# Designing a minibinder for a halobacterial DUF488 protein

The binder covers a mixed surface on a DUF488 domain-containing protein from Halobacteria. Tryptophan, tyrosine and proline offer nonpolar packing, glutamine and histidine add polar groups, and lysine, arginine and glutamate supply charge.

Target sequence: MADGTLADTYVAALQHDLADLPPEATLVGVVRKPAPWFSAAVDENVPELGPPADLLEAVRTAEDDLKMQGLCEEGAHNAAWDRVDFGERYRSHLEGSADAQAALEELTDRLADGESLALVCYENTEKKRCHRTILRGRLEESSSR

Starting binder, 68 residues: NNQDDFTIEEMYELMVLQAKQLYDYTVEKLRREPLSEEERRRLFEELIRYLIEAIRDFLEWLREYLRR

This is the structural model for those sequences.
Amino acid sequence: MADGTLADTYVAALQHDLADLPPEATLVGVVRKPAPWFSAAVDENVPELGPPADLLEAVRTAEDDLKMQGLCEEGAHNAAWDRVDFGERYRSHLEGSADAQAALEELTDRLADGESLALVCYENTEKKRCHRTILRGRLEESSSR
Amino acid sequence: NNQDDFTIEEMYELMVLQAKQLYDYTVEKLRREPLSEEERRRLFEELIRYLIEAIRDFLEWLREYLRR
């Protein structure tokens, strides 16, 4: 197969050398709002592949409510995801946004041309859900076709 | 010209998120791996250095934010 590899990580892992990425992988941020230090850590950022602002606000509000009810940080985060139907709403964003679709096509083409990519966002996915996991799966599906 | 910019609370929460992520990684590595005394010390020193840099990055951002 001539396709490049697709990986993912979180930005803190890059700064501490925790990420086991191919050294040639292009670091592609996929956050709606890149902090200055996030922008400095990645090669590019594609905000149209980040969650839309209204979805981020909805999940943040739900998470805050759940923490006030006594859930721990990880439990509140993951329960908020389910409460606002974040996964389905994020998938709908990917499929319904022309800008997101153009970005998906571009990244798919780059992988098909042999470029290795690493998707980067803020959340460590070991214990917390993140849109990065959904996006990776979507790109893997496109690349298998 | 900056209502799409981070609020102070959002930027603070990102700094705390990163700090917690590195702390959790360091504690887990110390628990799981048979590390030498030197390796443990180096890992702790890296954690401290990163935490200081995260605070500095936040304060630099805050200084620019307040200048607006």
């Amino acid at each position: 197969m001539a396709d490049g590899t697709l990986a993912d990580t979180y930005v803190a892992a890059l700064q501490h050398d925790l990420a086991d990425l191919p050294p040639e992988a292009t670091l592609v941020g996929v956050v709606r709002k890149p902090a200055p230090w996030f922008s400095a850590a990645v090669d590019e950022n594609v905000p149209e592949l980040g969650p839309p602002a209204d979805l981020l606000e909805a999940v943040r509000t739900a998470e805050d409510d759940l923490k006030m009810q006594g859930l721990c940080e990880e439990g509140a985060h993951n329960a908020a995801w389910d409460r606002v139907d974040f996964g389905e709403r994020y998938r709908s964003h990917l499929e319904g946004s022309a800008d997101a679709q153009a970005a998906l096509e571009e990244l798919t083409d780059r992988l098909a041309d042999g470029e290795s990519l690493a998707l980067v966002c803020y959340e460590n996915t070991e214990k917390k859900r993140c849109h990065r996991t959904i996006l990776r799966g979507r790109l893997e599906e496109s690349s298998s076709r | 010209n900056n209502q799409d910019d981070f609020t102070i609370e959002e930027m603070y929460e990102l700094m705390v998120l990163q700090a917690k992520q590195l702390y959790d990684y360091t504690v887990e590595k110390l628990r799981r791996e048979p590390l030498s005394e030197e390796e443990r010390r180096r890992l702790f020193e890296e954690l401290i250095r990163y935490l200081i840099e995260a605070i500095r990055d936040f304060l630099e951002w805050l200084r620019e934010y307040l200048r607006r």

Binder helix 1 provides most of the starting interface, meeting target residues that include Q15, H16, K33, W37 and Y122. The loop before it lies against target K33 to A35, and helix 2 reaches target P36.

All structures and binding outcomes here are computed, not measured in an experiment. Each mutant is made from, and compared with, the best design so far, called the incumbent.

## 1. F6->K

Q: What does F6->K do in the binder's N-terminal loop?

A: Predicted affinity is lower, so F6 stays. Its ring rests against target K33, P34 and A35, whereas lysine only grazes target E57. Losing that nonpolar packing probably accounts for the drop.

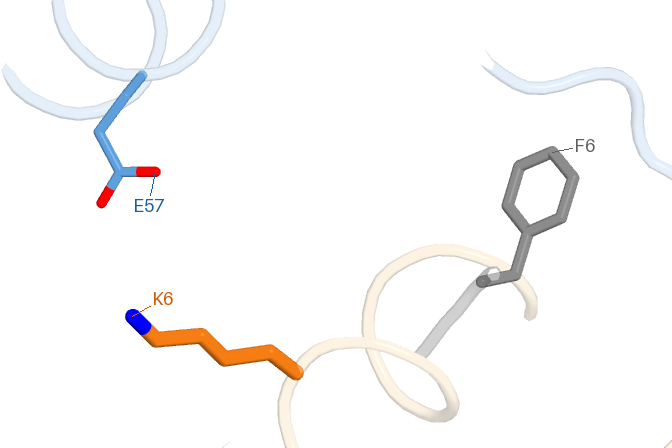
F6->K near target E57, with the old binder laid onto the new pose, the old side chain gray, the new one orange and target residues blue. In every panel, a dashed line is a polar contact in that particular model; some don't hold up in repeat predictions, and the text doesn't count them.

## 2. L17->N

Q: How does the polar change L17->N fare in helix 1?

A: Predicted binding is about the same, and the incumbent stands. Leucine lies against target Y122 and E123, while asparagine instead hydrogen-bonds to target K128. The new bond may offset the lost packing.

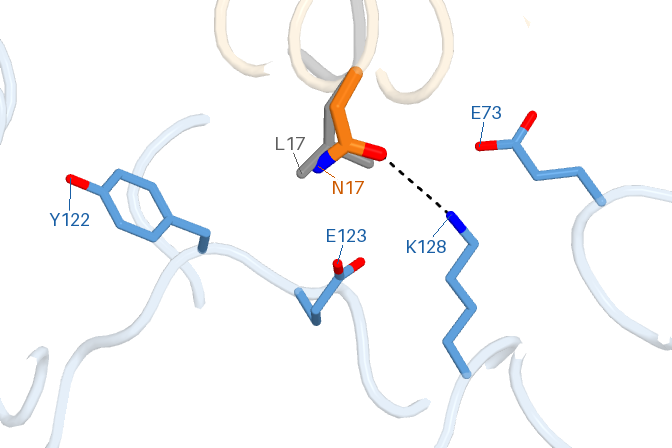
L17->N with target E73, Y122, E123 and K128.

## 3. Y50->R

Q: What follows from Y50->R in helix 2?

A: The mutant is predicted to bind more tightly and becomes the incumbent. Tyrosine only brushes target Q15, but arginine lies along target H16 and hydrogen-bonds to its backbone, a role that seems to suit a long, flexible donor. Elsewhere, binder E13 gains a salt bridge to target R60 and binder D57 meets target W37, which may also contribute.

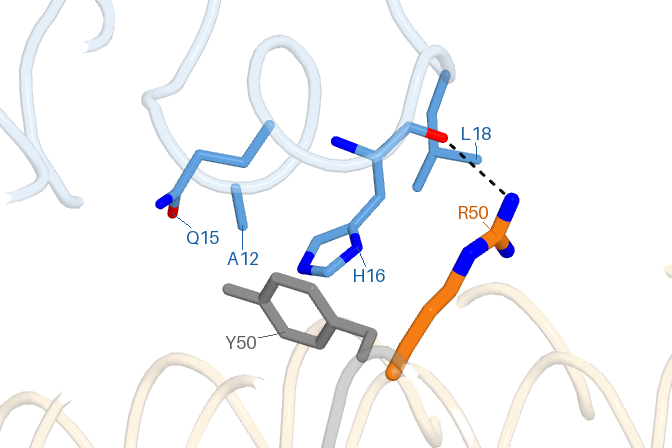
Y50->R with target A12, Q15, H16 and L18.

## 4. R32->K

Q: How does R32->K in helix 1 affect binding?

A: The calculation shows no clear preference, so R32 remains. Both side chains are positive, and neither makes lasting contact with the target.

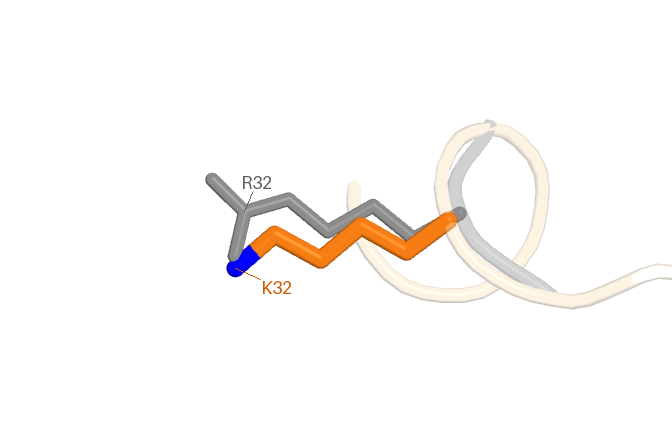
R32->K, with no target residue near enough to draw.

## 5. E10->K

Q: What happens when E10->K reverses a charge in helix 1?

A: The change is predicted to impair binding and is dropped. Glutamate forms a salt bridge with target K33, whereas lysine brings a positive charge close to target R60. Attraction apparently gives way to repulsion, and the backbone hydrogen bond between binder D5 and target K33 is also lost.

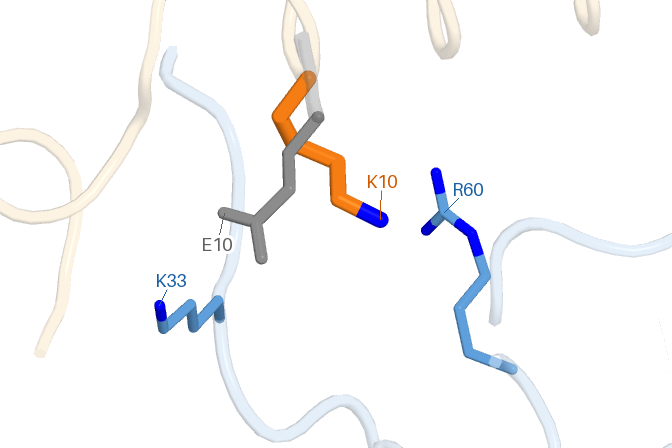
E10->K with target K33 and R60.

## 6. Y25->V

Q: What is the effect of Y25->V, farther along helix 1?

A: It is expected to reduce affinity, so Y25 is kept. Tyrosine rests on target L18, while valine touches target Y10, A12 and H16 as well. However, the binder shifts: its M11 and L14 lose target W37, and its Q18 loses a hydrogen bond to target Q15. These losses seem to outweigh the local gains.

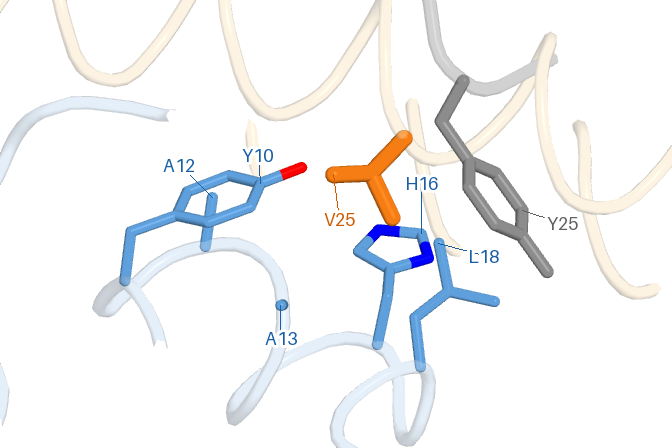
Y25->V with target Y10, A12, H16 and L18.

## 7. D5->M

Q: How does the binder's N-terminal loop respond to D5->M?

A: Predicted affinity is essentially unchanged, and D5 stays. Either residue makes a backbone hydrogen bond with target K33, which plausibly depends little on the side chain.

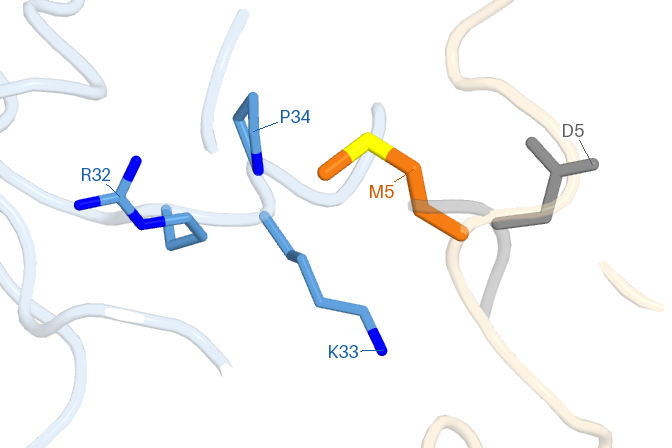
D5->M with target R32, K33 and P34.

## 8. E10->L

Q: What does the nonpolar change E10->L do in helix 1?

A: This mutant is predicted to bind more weakly and is set aside. Leucine touches target K33 and R60 but cannot form glutamate's salt bridge. The binder moves, and its F6 leaves target K33 and P34 for L56 and E57. Taken with E10->K, this suggests that the basic patch prefers a negative partner.

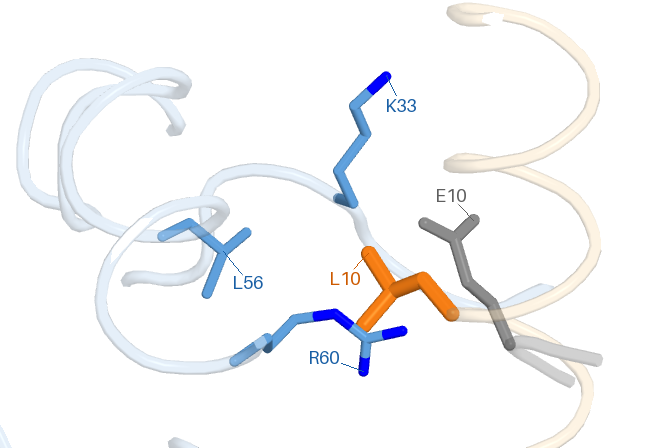
E10->L with target K33, L56 and R60.

## 9. L14->E

Q: How does L14->E in helix 1 compare with the incumbent?

A: Predicted affinity is far lower, so L14 remains. Leucine sits against target W37 and Y122. The mutant cannot be placed reliably, leaving its contacts unknown, but burying a carboxylate against aromatic rings would probably be costly.

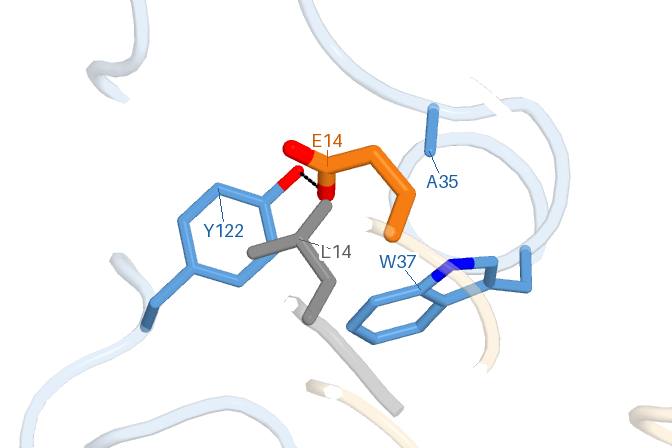
L14->E with target A35, W37 and Y122.

## 10. Q21->L

Q: What comes of Q21->L in helix 1?

A: It is strongly disfavored by the calculation, and Q21 is retained. Glutamine fits against target Y10 and N124 and hydrogen-bonds to the backbone of target Y122. Leucine's side chain cannot make that bond. This is a likely cause, though the mutant yields no trustworthy bound structure to check.

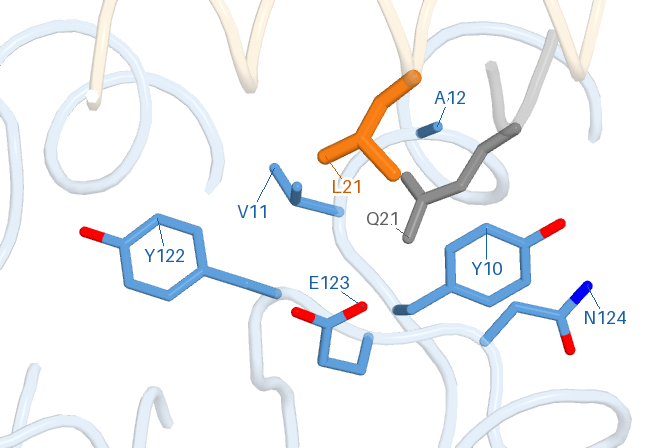
Q21->L with target Y10, Y122, N124 and their neighbors.

## 11. Q18->M

Q: What happens when Q18->M replaces an amide in helix 1?

A: Binding is predicted to be similar, so Q18 stays. Methionine keeps glutamine's packing against target A12 and W37 but gives up the hydrogen bond to target Q15. That bond appears dispensable when the packing survives.

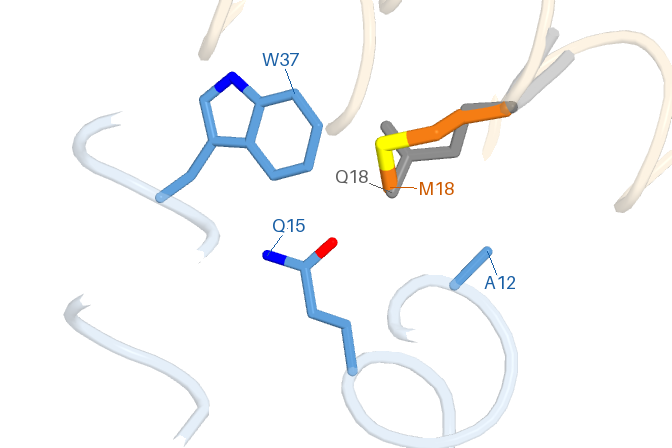
Q18->M with target A12, Q15 and W37.

## 12. L14->M

Q: How does L14->M fare in helix 1?

A: The mutant is predicted to bind much more weakly and is discarded. Methionine still reaches target W37 and Y122, but the binder settles differently: its M11 loses target A35 and W37, and its L17 loses target E123. Nonpolar character alone seems insufficient, and leucine's branched shape may set how the helix sits.

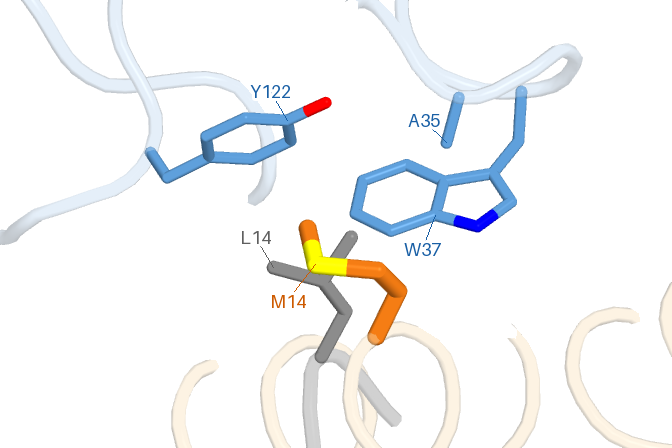
L14->M with target A35, W37 and Y122.

## 13. L14->F

Q: What about an aromatic ring at the same position, L14->F?

A: The change is expected to reduce affinity greatly, so L14 again stays. Phenylalanine trades leucine's packing on target W37 and Y122 for target K33 and A35, plus a backbone hydrogen bond with W37. The binder shifts, and its F6 loses target P34 and A35. The ring probably fits poorly where leucine sat.

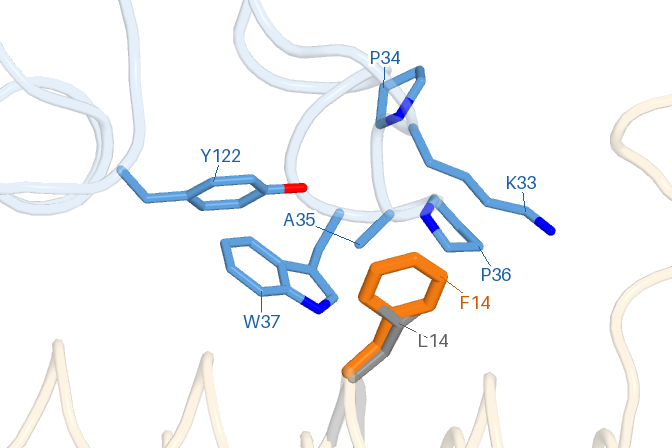
L14->F with target K33, A35, W37 and Y122, the old binder laid onto the new pose.

## 14. D57->Q

Q: What does D57->Q do in helix 2?

A: It is predicted to improve binding and joins R50 in the incumbent. Like aspartate, glutamine lies against target W37, but it also hydrogen-bonds to target Q15. Its extra length may allow that bond, and a neutral amide may suit the tryptophan better than a charge does.

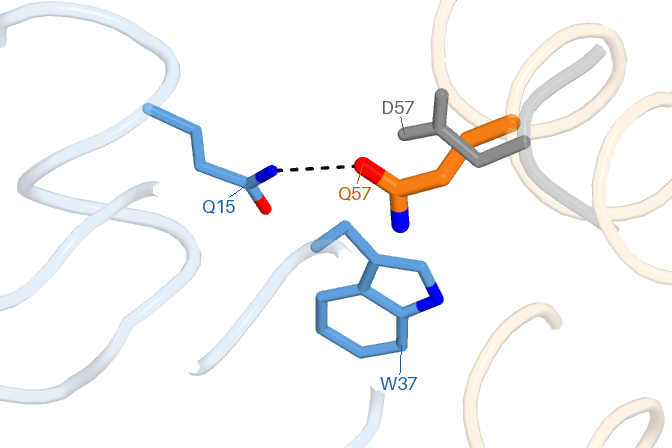
D57->Q with target Q15 and W37.

## 15. E28->D

Q: What results when E28->D shortens a side chain in helix 1?

A: Computed affinity holds about level, and E28 remains. Neither acid engages the target consistently, so length probably matters little here.

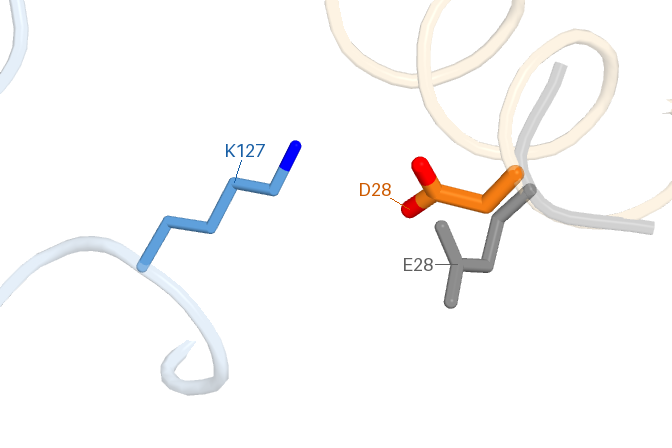
E28->D with target K127.

## 16. E53->A

Q: How does E53->A in helix 2 affect binding?

A: Predicted affinity is higher, and the change is kept. Glutamate presses against target H16, whereas alanine hardly reaches it. The contacts do not explain the gain, though removing a partly buried charge is one possibility.

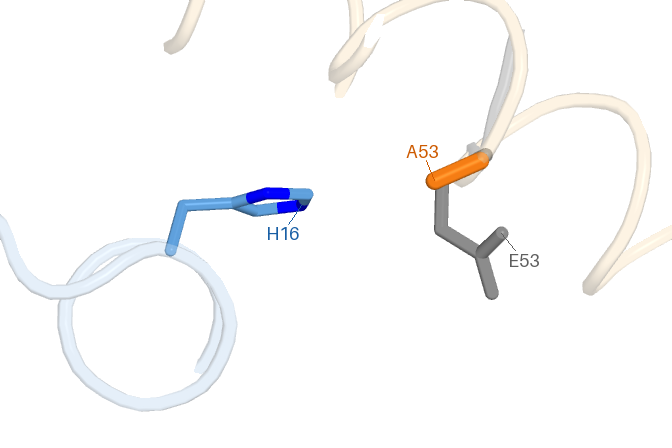
E53->A with target H16.

## The resulting design

The best design combines Y50->R, D57->Q and E53->A, all in helix 2. It is predicted to bind far more tightly than the start, and its interface is modelled with confidence.

Final sequence: NNQDDFTIEEMYELMVLQAKQLYDYTVEKLRREPLSEEERRRLFEELIRRLIAAIRQFLEWLREYLRR

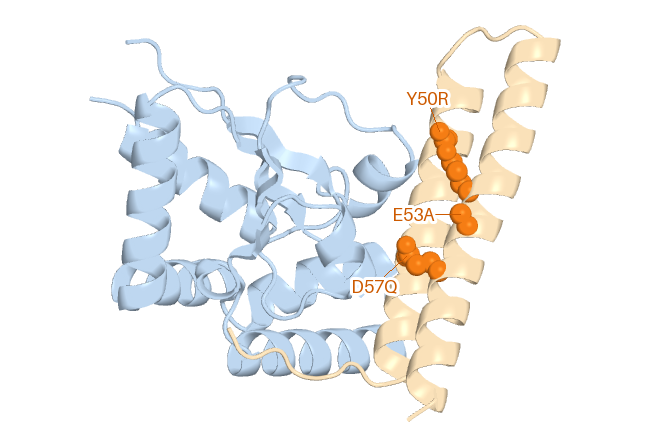
The final complex, with the target pale blue, the binder pale orange and the side chains that differ from the start as orange spheres.

## What this target wants

The predictions depend most on binder L14, a branched nonpolar side chain against target W37 and Y122, and binder Q21, an amide bonded to the backbone of target Y122. They also favor a ring at binder position 6 against target K33 to A35, an acid at binder position 10 facing target K33, and tyrosine over valine at binder position 25.

On binder helix 2, they favor arginine at 50 to reach the backbone of target H16, glutamine at 57 to meet target Q15 and W37, and a small alanine at 53. Binder positions 5, 17, 18, 28 and 32 tolerate the changes tried.

The calculations argue against charging or reshaping binder L14, removing the amide of Q21 or the negative charge of E10, and placing lysine at position 6. They also caution against gaining local contacts at the cost of shifting the binder off those it already has.